Biochemist: The target is a homeodomain phBC6A51-type domain-containing protein from Eubacteriales: MTPKQERALAALISCPTARAAAKAAGLSESALRRYKKDPEFQAEYRKRCNELLEAACTKAKSALPPAIERLNAIVQDDTQQPREQIAAARAVCEYSLRLNEAVDIEQRLRALEERSRNEQ

The starting minibinder has 68 residues: SKPSASEQIELLEFFFEELERFVTKLVTILRKIFDEAFDDDDGTSGVSEIQKEIKRMDRFETYVFKKL

The predicted pose of the binder on its target:
Amino acid sequence: MTPKQERALAALISCPTARAAAKAAGLSESALRRYKKDPEFQAEYRKRCNELLEAACTKAKSALPPAIERLNAIVQDDTQQPREQIAAARAVCEYSLRLNEAVDIEQRLRALEERSRNEQ
Amino acid sequence: SKPSASEQIELLEFFFEELERFVTKLVTILRKIFDEAFDDDDGTSGVSEIQKEIKRMDRFETYVFKKL
Repeated sequence: MTPKQERALAALISCPTARAAAKAAGLSESALRRYKKDPEFQAEYRKRCNELLEAACTKAKSALPPAIERLNAIVQDDTQQPREQIAAARAVCEYSLRLNEAVDIEQRLRALEERSRNEQ
Repeated sequence: SKPSASEQIELLEFFFEELERFVTKLVTILRKIFDEAFDDDDGTSGVSEIQKEIKRMDRFETYVFKKL
């Protein structure tokens, strides 16, 4: 991409509207609109969207083990009331299954990305 | 000061529910981006919406683990 296109892309990422992005990049709205229809520009925009999503998924995955570990600590703590140990055990079982589902969602996102690329 | 086991369980269950909603919402936004292309006139971007959801979830995670 050209330096001008790179500035326009960065503005689109950082601004809440296309109008604000055009102003920040020093472009007319029609020039920005033309860039948004350019296949290389679209590909880079989608790439940045995918990078944000991958970072979000990585963040979510990194938070799950310590949360499950805290529940397991309650399960194993005999100073807690039995009903609380049972509640923690139930939560571990339920959300461990949901962790597997989260991985499948990530795989579906990659398939969606591949489908979009093939339909160009 | 220190939260009870019941409070920790409740907070962690809420956290897991919010993580699932977060992932589902991001998938929905991304599908819209891929299906609709860049056709918006006003250009409220799917990237801006993704960024807002990431920031919301990051703040919530920080809150949860500080309360624990």

Where do they meet?

Structural biologist: Binder helix 1 follows a largely nonpolar target surface running from I74 past A67 and Y95 to L53. The binder's loop reaches target Y45, and helix 2 returns alongside. All structures here are computed, and every binding outcome is a prediction from them, not a measurement.

Biochemist: Take F16L+V47A. In helix 1, F16 touches target L64, A67, I68, L71 and Y95; in helix 2, V47 touches I13, Y45 and C49. Is my colleague right that this binds more poorly?

Structural biologist: No, it is predicted to bind more strongly and becomes the running best. L16 keeps target A67 and Y95, A47 makes a backbone hydrogen bond to Y45, and binder L19 and E20 reach L99. Smaller side chains may let the helices settle closer.

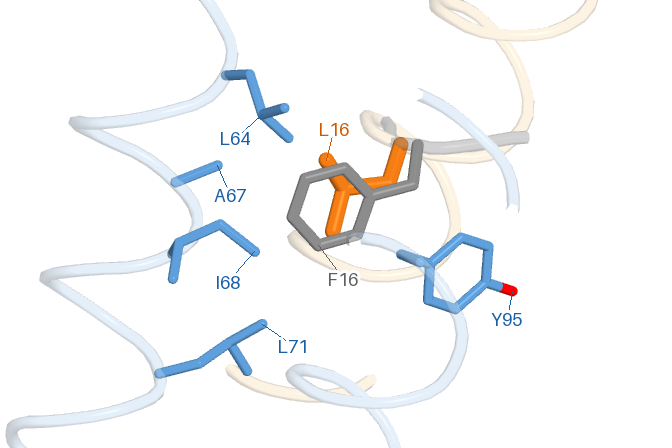
F16L beside target L64, A67 and Y95, with the old side chain gray, the new orange and target residues blue. These views use one predicted model apiece and draw its polar contacts as dashes; a bond that most other predictions lack is treated as absent in the text.

Biochemist: Next, V27E+L30K+G46L. In helix 1, V27 touches target E106 and L109, and L30 touches L53 and R110; G46 grazes Y45. Is this an improvement?

Structural biologist: Yes, a predicted improvement, and all three mutations carry forward. K30 keeps target L53 and forms a salt bridge with E106, while L46 makes a backbone hydrogen bond to Y45. Lysine's greasy stem and charged tip may suit this mixed surface, offsetting E27's unfavorable proximity to E106.

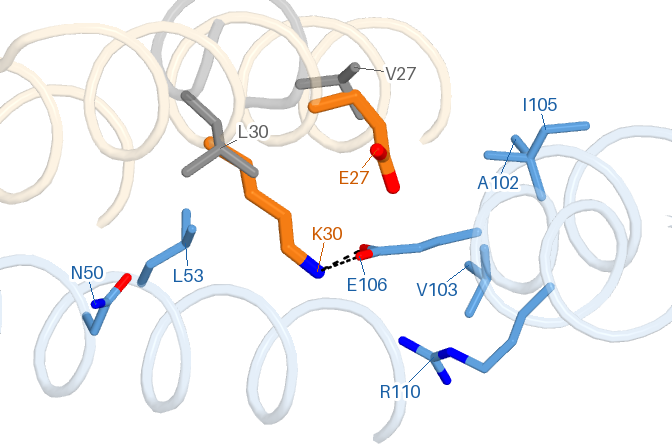
L30K and V27E near target L53, E106 and R110.

Biochemist: Consider V23I+F34I+A37P+D58S. V23 touches target A102, F34 has no steady partner, loop residue A37 grazes Y45 and R46, and D58 pairs with K59. Tell me if this compromises binding.

Structural biologist: It doesn't; predicted binding strengthens, making this the running best. I23 spans target A60, A102 and I105, I34 reaches L112 and E113, and P37 rests against Y45 and R46. E27 now pairs with target R108, and K30 with E113. Together, these gains plausibly outweigh the salt bridge S58 gives up.

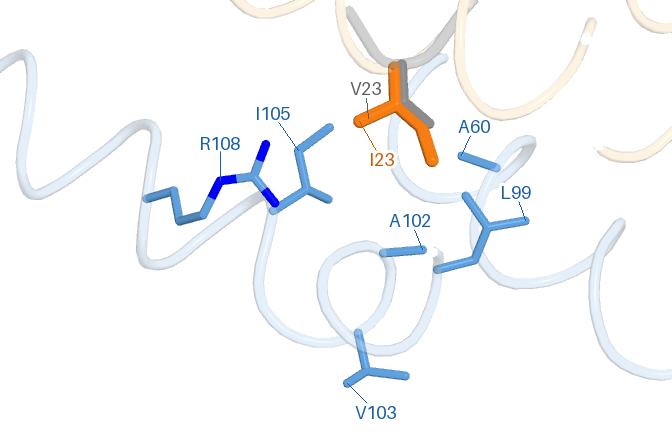
V23I among target A60, A102 and I105.

Biochemist: F22 touches target A56 and A60, and S48 touches P16. Does binding survive F22Y+S48T intact?

Structural biologist: Yes, predicted binding is intact but no better, so neither is kept. Y22 and T48 hydrogen-bond to the target backbone at A56 and C15, respectively, perhaps merely replacing bonds to water.

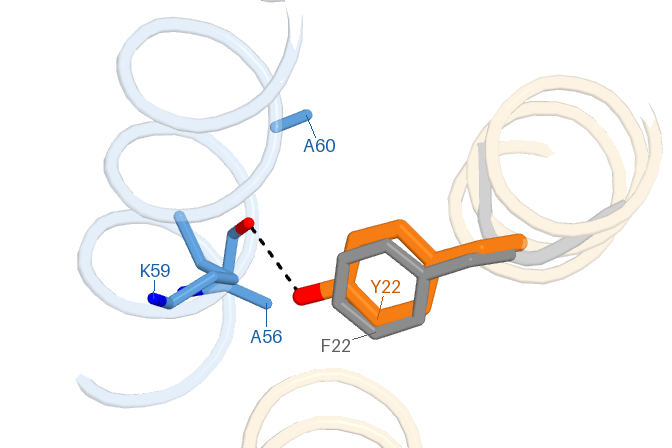
F22Y beside target A56, K59 and A60.

Biochemist: S6 hydrogen-bonds to target E84, I33 touches R46, C49, N50 and L53, and Q51 bonds to I13's backbone. Does S6A+I33L+Q51I hold on as well?

Structural biologist: Just as well, by prediction; the running best stands. L33 shifts toward target Y45, while A6 and I51 lose those hydrogen bonds, which therefore look dispensable.

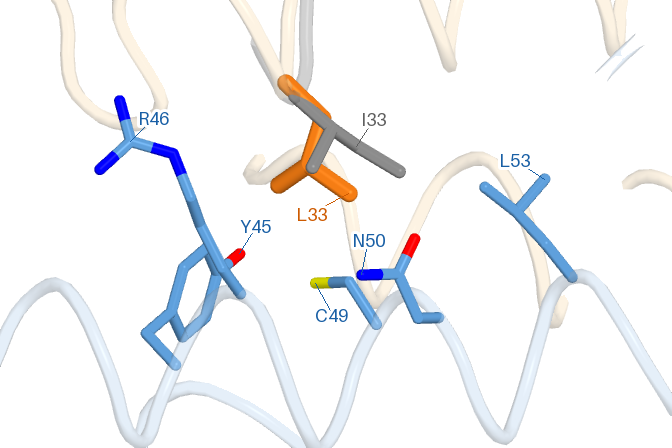
I33L near target Y45, R46 and C49.

Biochemist: In helix 2, M57 grazes target K59, F65 touches P66 and A67, and K66 has no steady partner. Is binding diminished by M57F+F65W+K66N?

Structural biologist: No, predicted binding is about level, and nothing carries forward. F57 reaches target K59 and A63, W65 adds R70, and N66 stays free. Extra bulk along this flank apparently buys little.

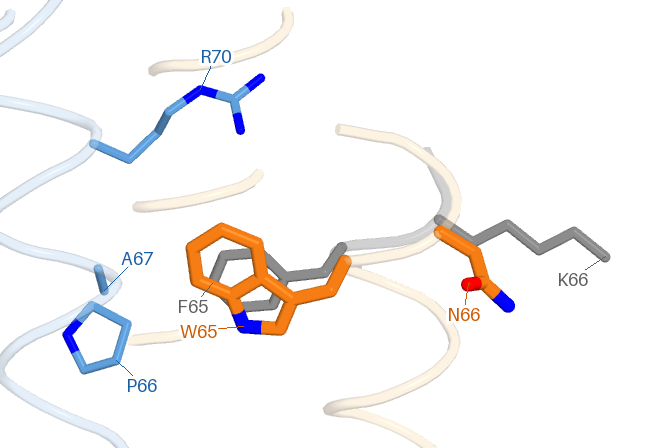
F65W and K66N near target P66, A67 and R70.

Biochemist: L12 touches target A67, R70 and L71, and E13 touches A91 and Y95. K30 lies along L53, L109 and L112, bonding to N50 and E113. My colleague expects L12F+E13D+K30L to bind more poorly. Do you agree?

Structural biologist: Yes, the prediction is weaker, so it is dropped. F12 reaches target Y95 and D13 pairs with R90, but L30 loses lysine's polar bonds. Binder L16 also leaves target A67 and L99, suggesting that the helix shifts.

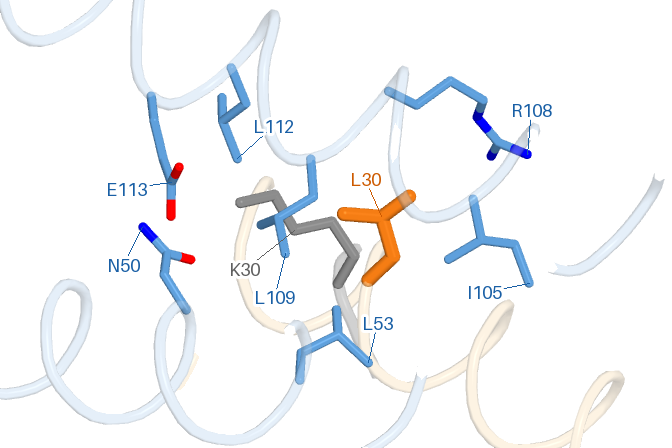
K30L among target N50, L53, L109 and E113.

Biochemist: Loop residue D39 has no steady partner, and F65 touches target P66 and A67. Is D39Q+F65D an improvement?

Structural biologist: No, it is predicted to be on par and is set aside. Q39 grazes target K36, and D65 pairs with R70, which loses its hydrogen bond to binder Q8. That may be an even trade.

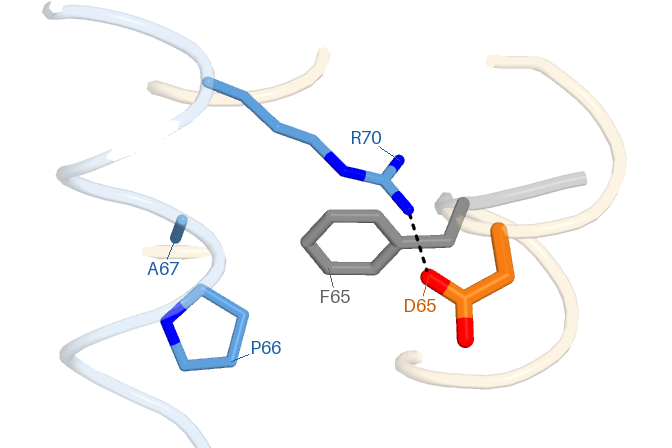
F65D near target P66, A67 and R70.

Biochemist: I33 touches target R46, C49, N50 and L53, and S48 touches P16. Tell me whether I33L+S48G compromises binding.

Structural biologist: No, computed binding is comparable, leaving the running best unchanged. L33 again turns toward target Y45, and G48 lets go of P16, apparently a minor contact.

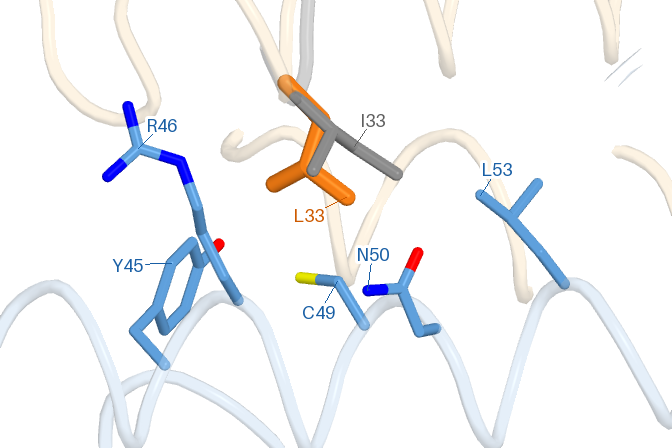
I33L beside target Y45, C49 and L53.

Biochemist: L16 touches target A67, Y95 and L99; in the loop, F38 touches K36, F41, Q42 and Y45. Does binding survive L16V+F38I?

Structural biologist: It is predicted to weaken, so both are dropped. V16 loses target A67, I38 loses F41, and binder E17 no longer hydrogen-bonds to Y95. Valine may be too short here, though the mutations are not separated.

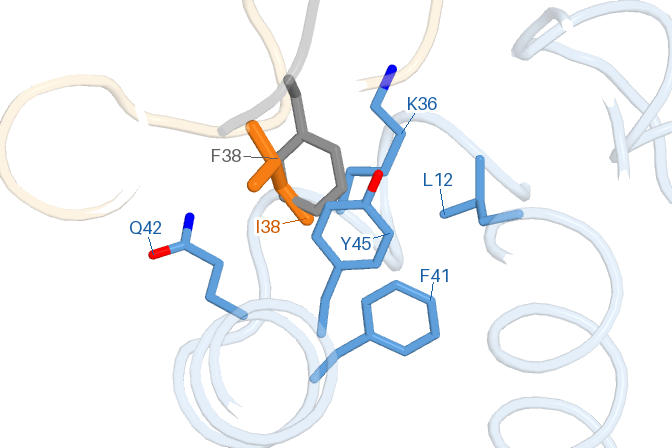
F38I near target K36, F41 and Y45.

Biochemist: Now L16Y+E27D+K30M+I50V. L16 touches target A67, Y95 and L99, E27 pairs with R108, K30 bonds to N50 and E113, and I50 touches C49 and L52. Does it hold on as well?

Structural biologist: No, far less well in the prediction, and it is discarded. D27 keeps target R108 and V50 keeps L52, but M30 loses the polar bonds and Y16 moves toward R98. Tyrosine may fit the nonpolar groove poorly, compounding the loss of lysine.

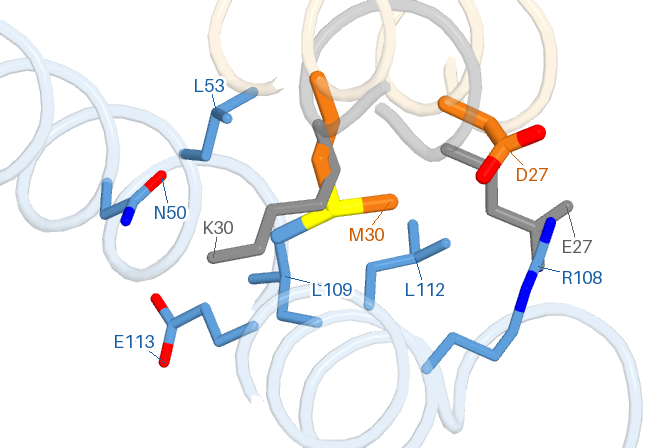
K30M and E27D near target N50, R108 and E113.

Biochemist: F38 touches target K36, F41, Q42 and Y45, while D42 has no steady partner. Is binding diminished by F38R+D42E?

Structural biologist: Yes, predicted binding falls sharply, and the design is dropped. Its placement is too uncertain to read contacts from. Arginine may be unwelcome in an aromatic patch beside positively charged target K36.

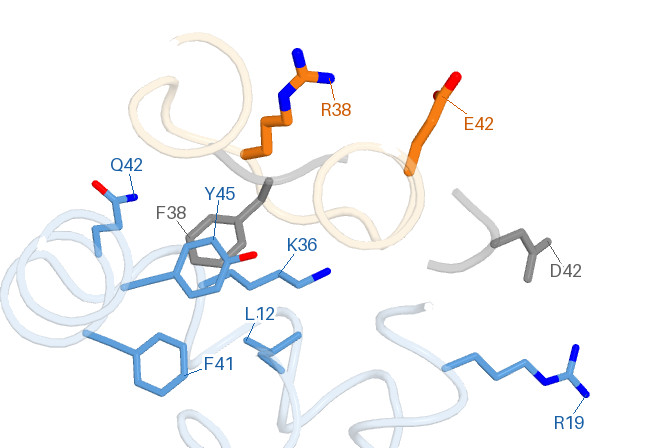
F38R and D42E laid onto the earlier design's pose, near target K36, F41 and Y45.

Biochemist: Q8 hydrogen-bonds to target R70, L26 touches L53, A56, C57 and I105, and F65 touches P66 and A67. Is my colleague right that Q8E+L26Q+F65L binds more poorly?

Structural biologist: Yes, much more poorly by prediction, so the running best stays. E8 pairs with target R70, L65 keeps P66, and Q26 bonds to E106 but loses A56 and I105. I suspect the polar amide in a greasy site, since position 65 tolerates other changes.

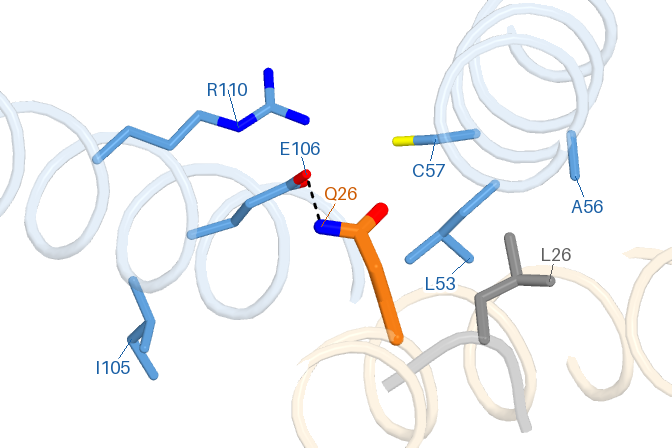
L26Q among target L53, C57, I105 and E106.

Biochemist: I23 touches target A60, A102 and I105, F38 lies by F41 and Y45, and loop residue S45 bonds to P16, backbone to backbone. Is I23V+F38V+S45M an improvement?

Structural biologist: No, it is on par computationally and is not adopted. V23 keeps only target A102 and V38 loses F41, but M45 spreads over L12, T17, A18 and Y45, possibly compensating.

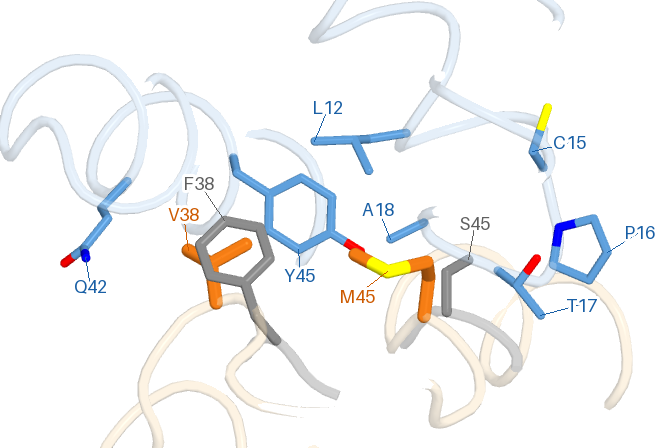
S45M and F38V near target L12, P16 and Y45.

Biochemist: E13 touches target A91 and Y95, E20 pairs with R98, I34 touches L112 and E113, and S48 touches P16. Tell me if E13A+E20P+I34F+S48E compromises binding.

Structural biologist: Yes, severely in the prediction; none is kept. A13 retains target Y95 and E48 retains P16, but F34 moves to N50 and P20 loses the salt bridge. A mid-helix proline also probably distorts helix 1.

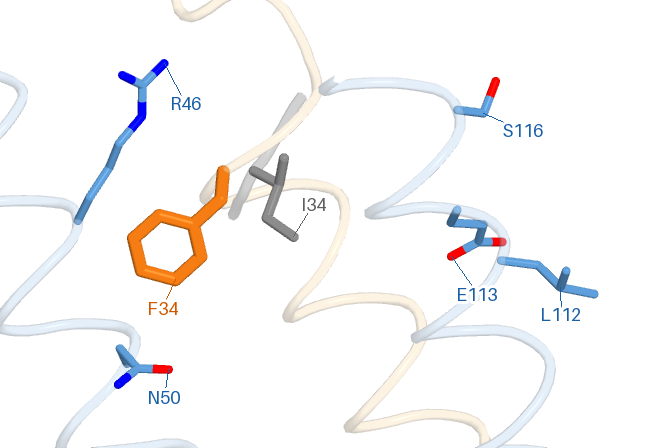
I34F near target N50, L112 and E113.

Biochemist: F15 touches target A63 and A67, and A47 sits against I13 and Y45. Does binding survive F15R+A47Y intact?

Structural biologist: No, it is predicted to weaken, and both are dropped. R15 only skims the target's alanines. Y47 adds target R48, C49 and L52, yet binder Q51 and I54 lose contacts, so its bulk may displace helix 2.

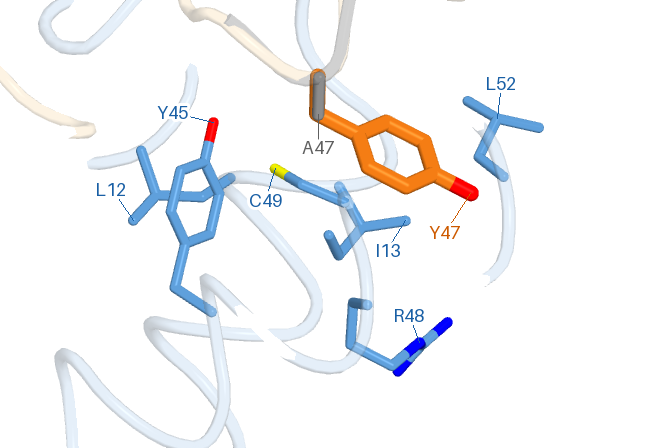
A47Y among target I13, Y45 and L52.

Biochemist: E17 bonds to target Y95 and R98, F22 touches A56 and A60, D35 grazes R46, and D42 has no steady partner. Does E17R+F22L+D35G+D42S hold on as well?

Structural biologist: No, it is predicted to hold less well and is discarded. G35 makes a backbone hydrogen bond to target R46 and S42 stays free, but R17 loses both polar bonds and L22 only brushes A60. Reversing the charge near target R98 probably contributes.

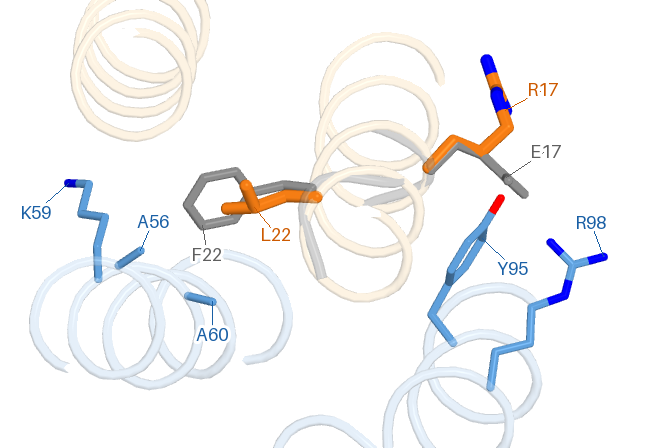
E17R and F22L near target A56, A60, Y95 and R98.

Biochemist: Which design is best overall?

Structural biologist: The one carrying F16L+V23I+V27E+L30K+F34I+A37P+G46L+V47A+D58S, predicted to bind far better than the start, with a confidently modelled interface: SKPSASEQIELLEFFLEELERFITKLETIKRKIIDEPFDDDDGTSLASEIQKEIKRMSRFETYVFKKL

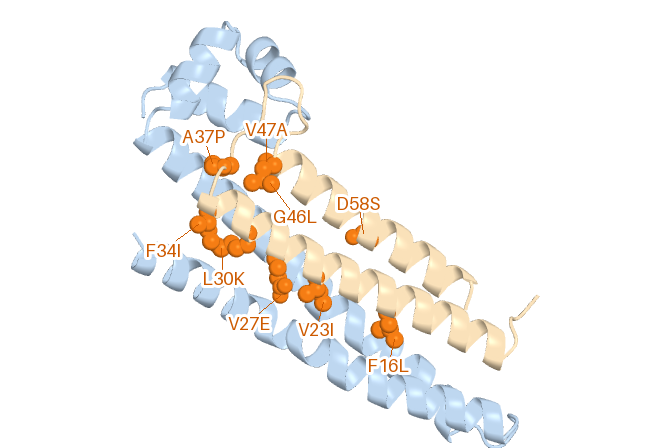
The final complex, with the target pale blue, the binder pale orange and side chains that differ from the start as orange spheres.

Biochemist: What does this target want?

Structural biologist: Because mutations come in groups, individual preferences remain inferences. The predictions favor a nonpolar face on binder helix 1, formed by I9, L12, F15, L16, L19, F22, I23 and L26, with leucine fitting best at 16. Around it they favor complementary charges: E17 and E20 by target R98, E27 by R108, and K30 by E113. Near target Y45, they favor a nonpolar residue at binder position 38 and a small one at 47, while positions 48 and 65 look permissive. They argue against polar groups at 15, 16 or 26, a purely greasy residue at 30, arginine at 17 or 38, and proline in the middle of helix 1.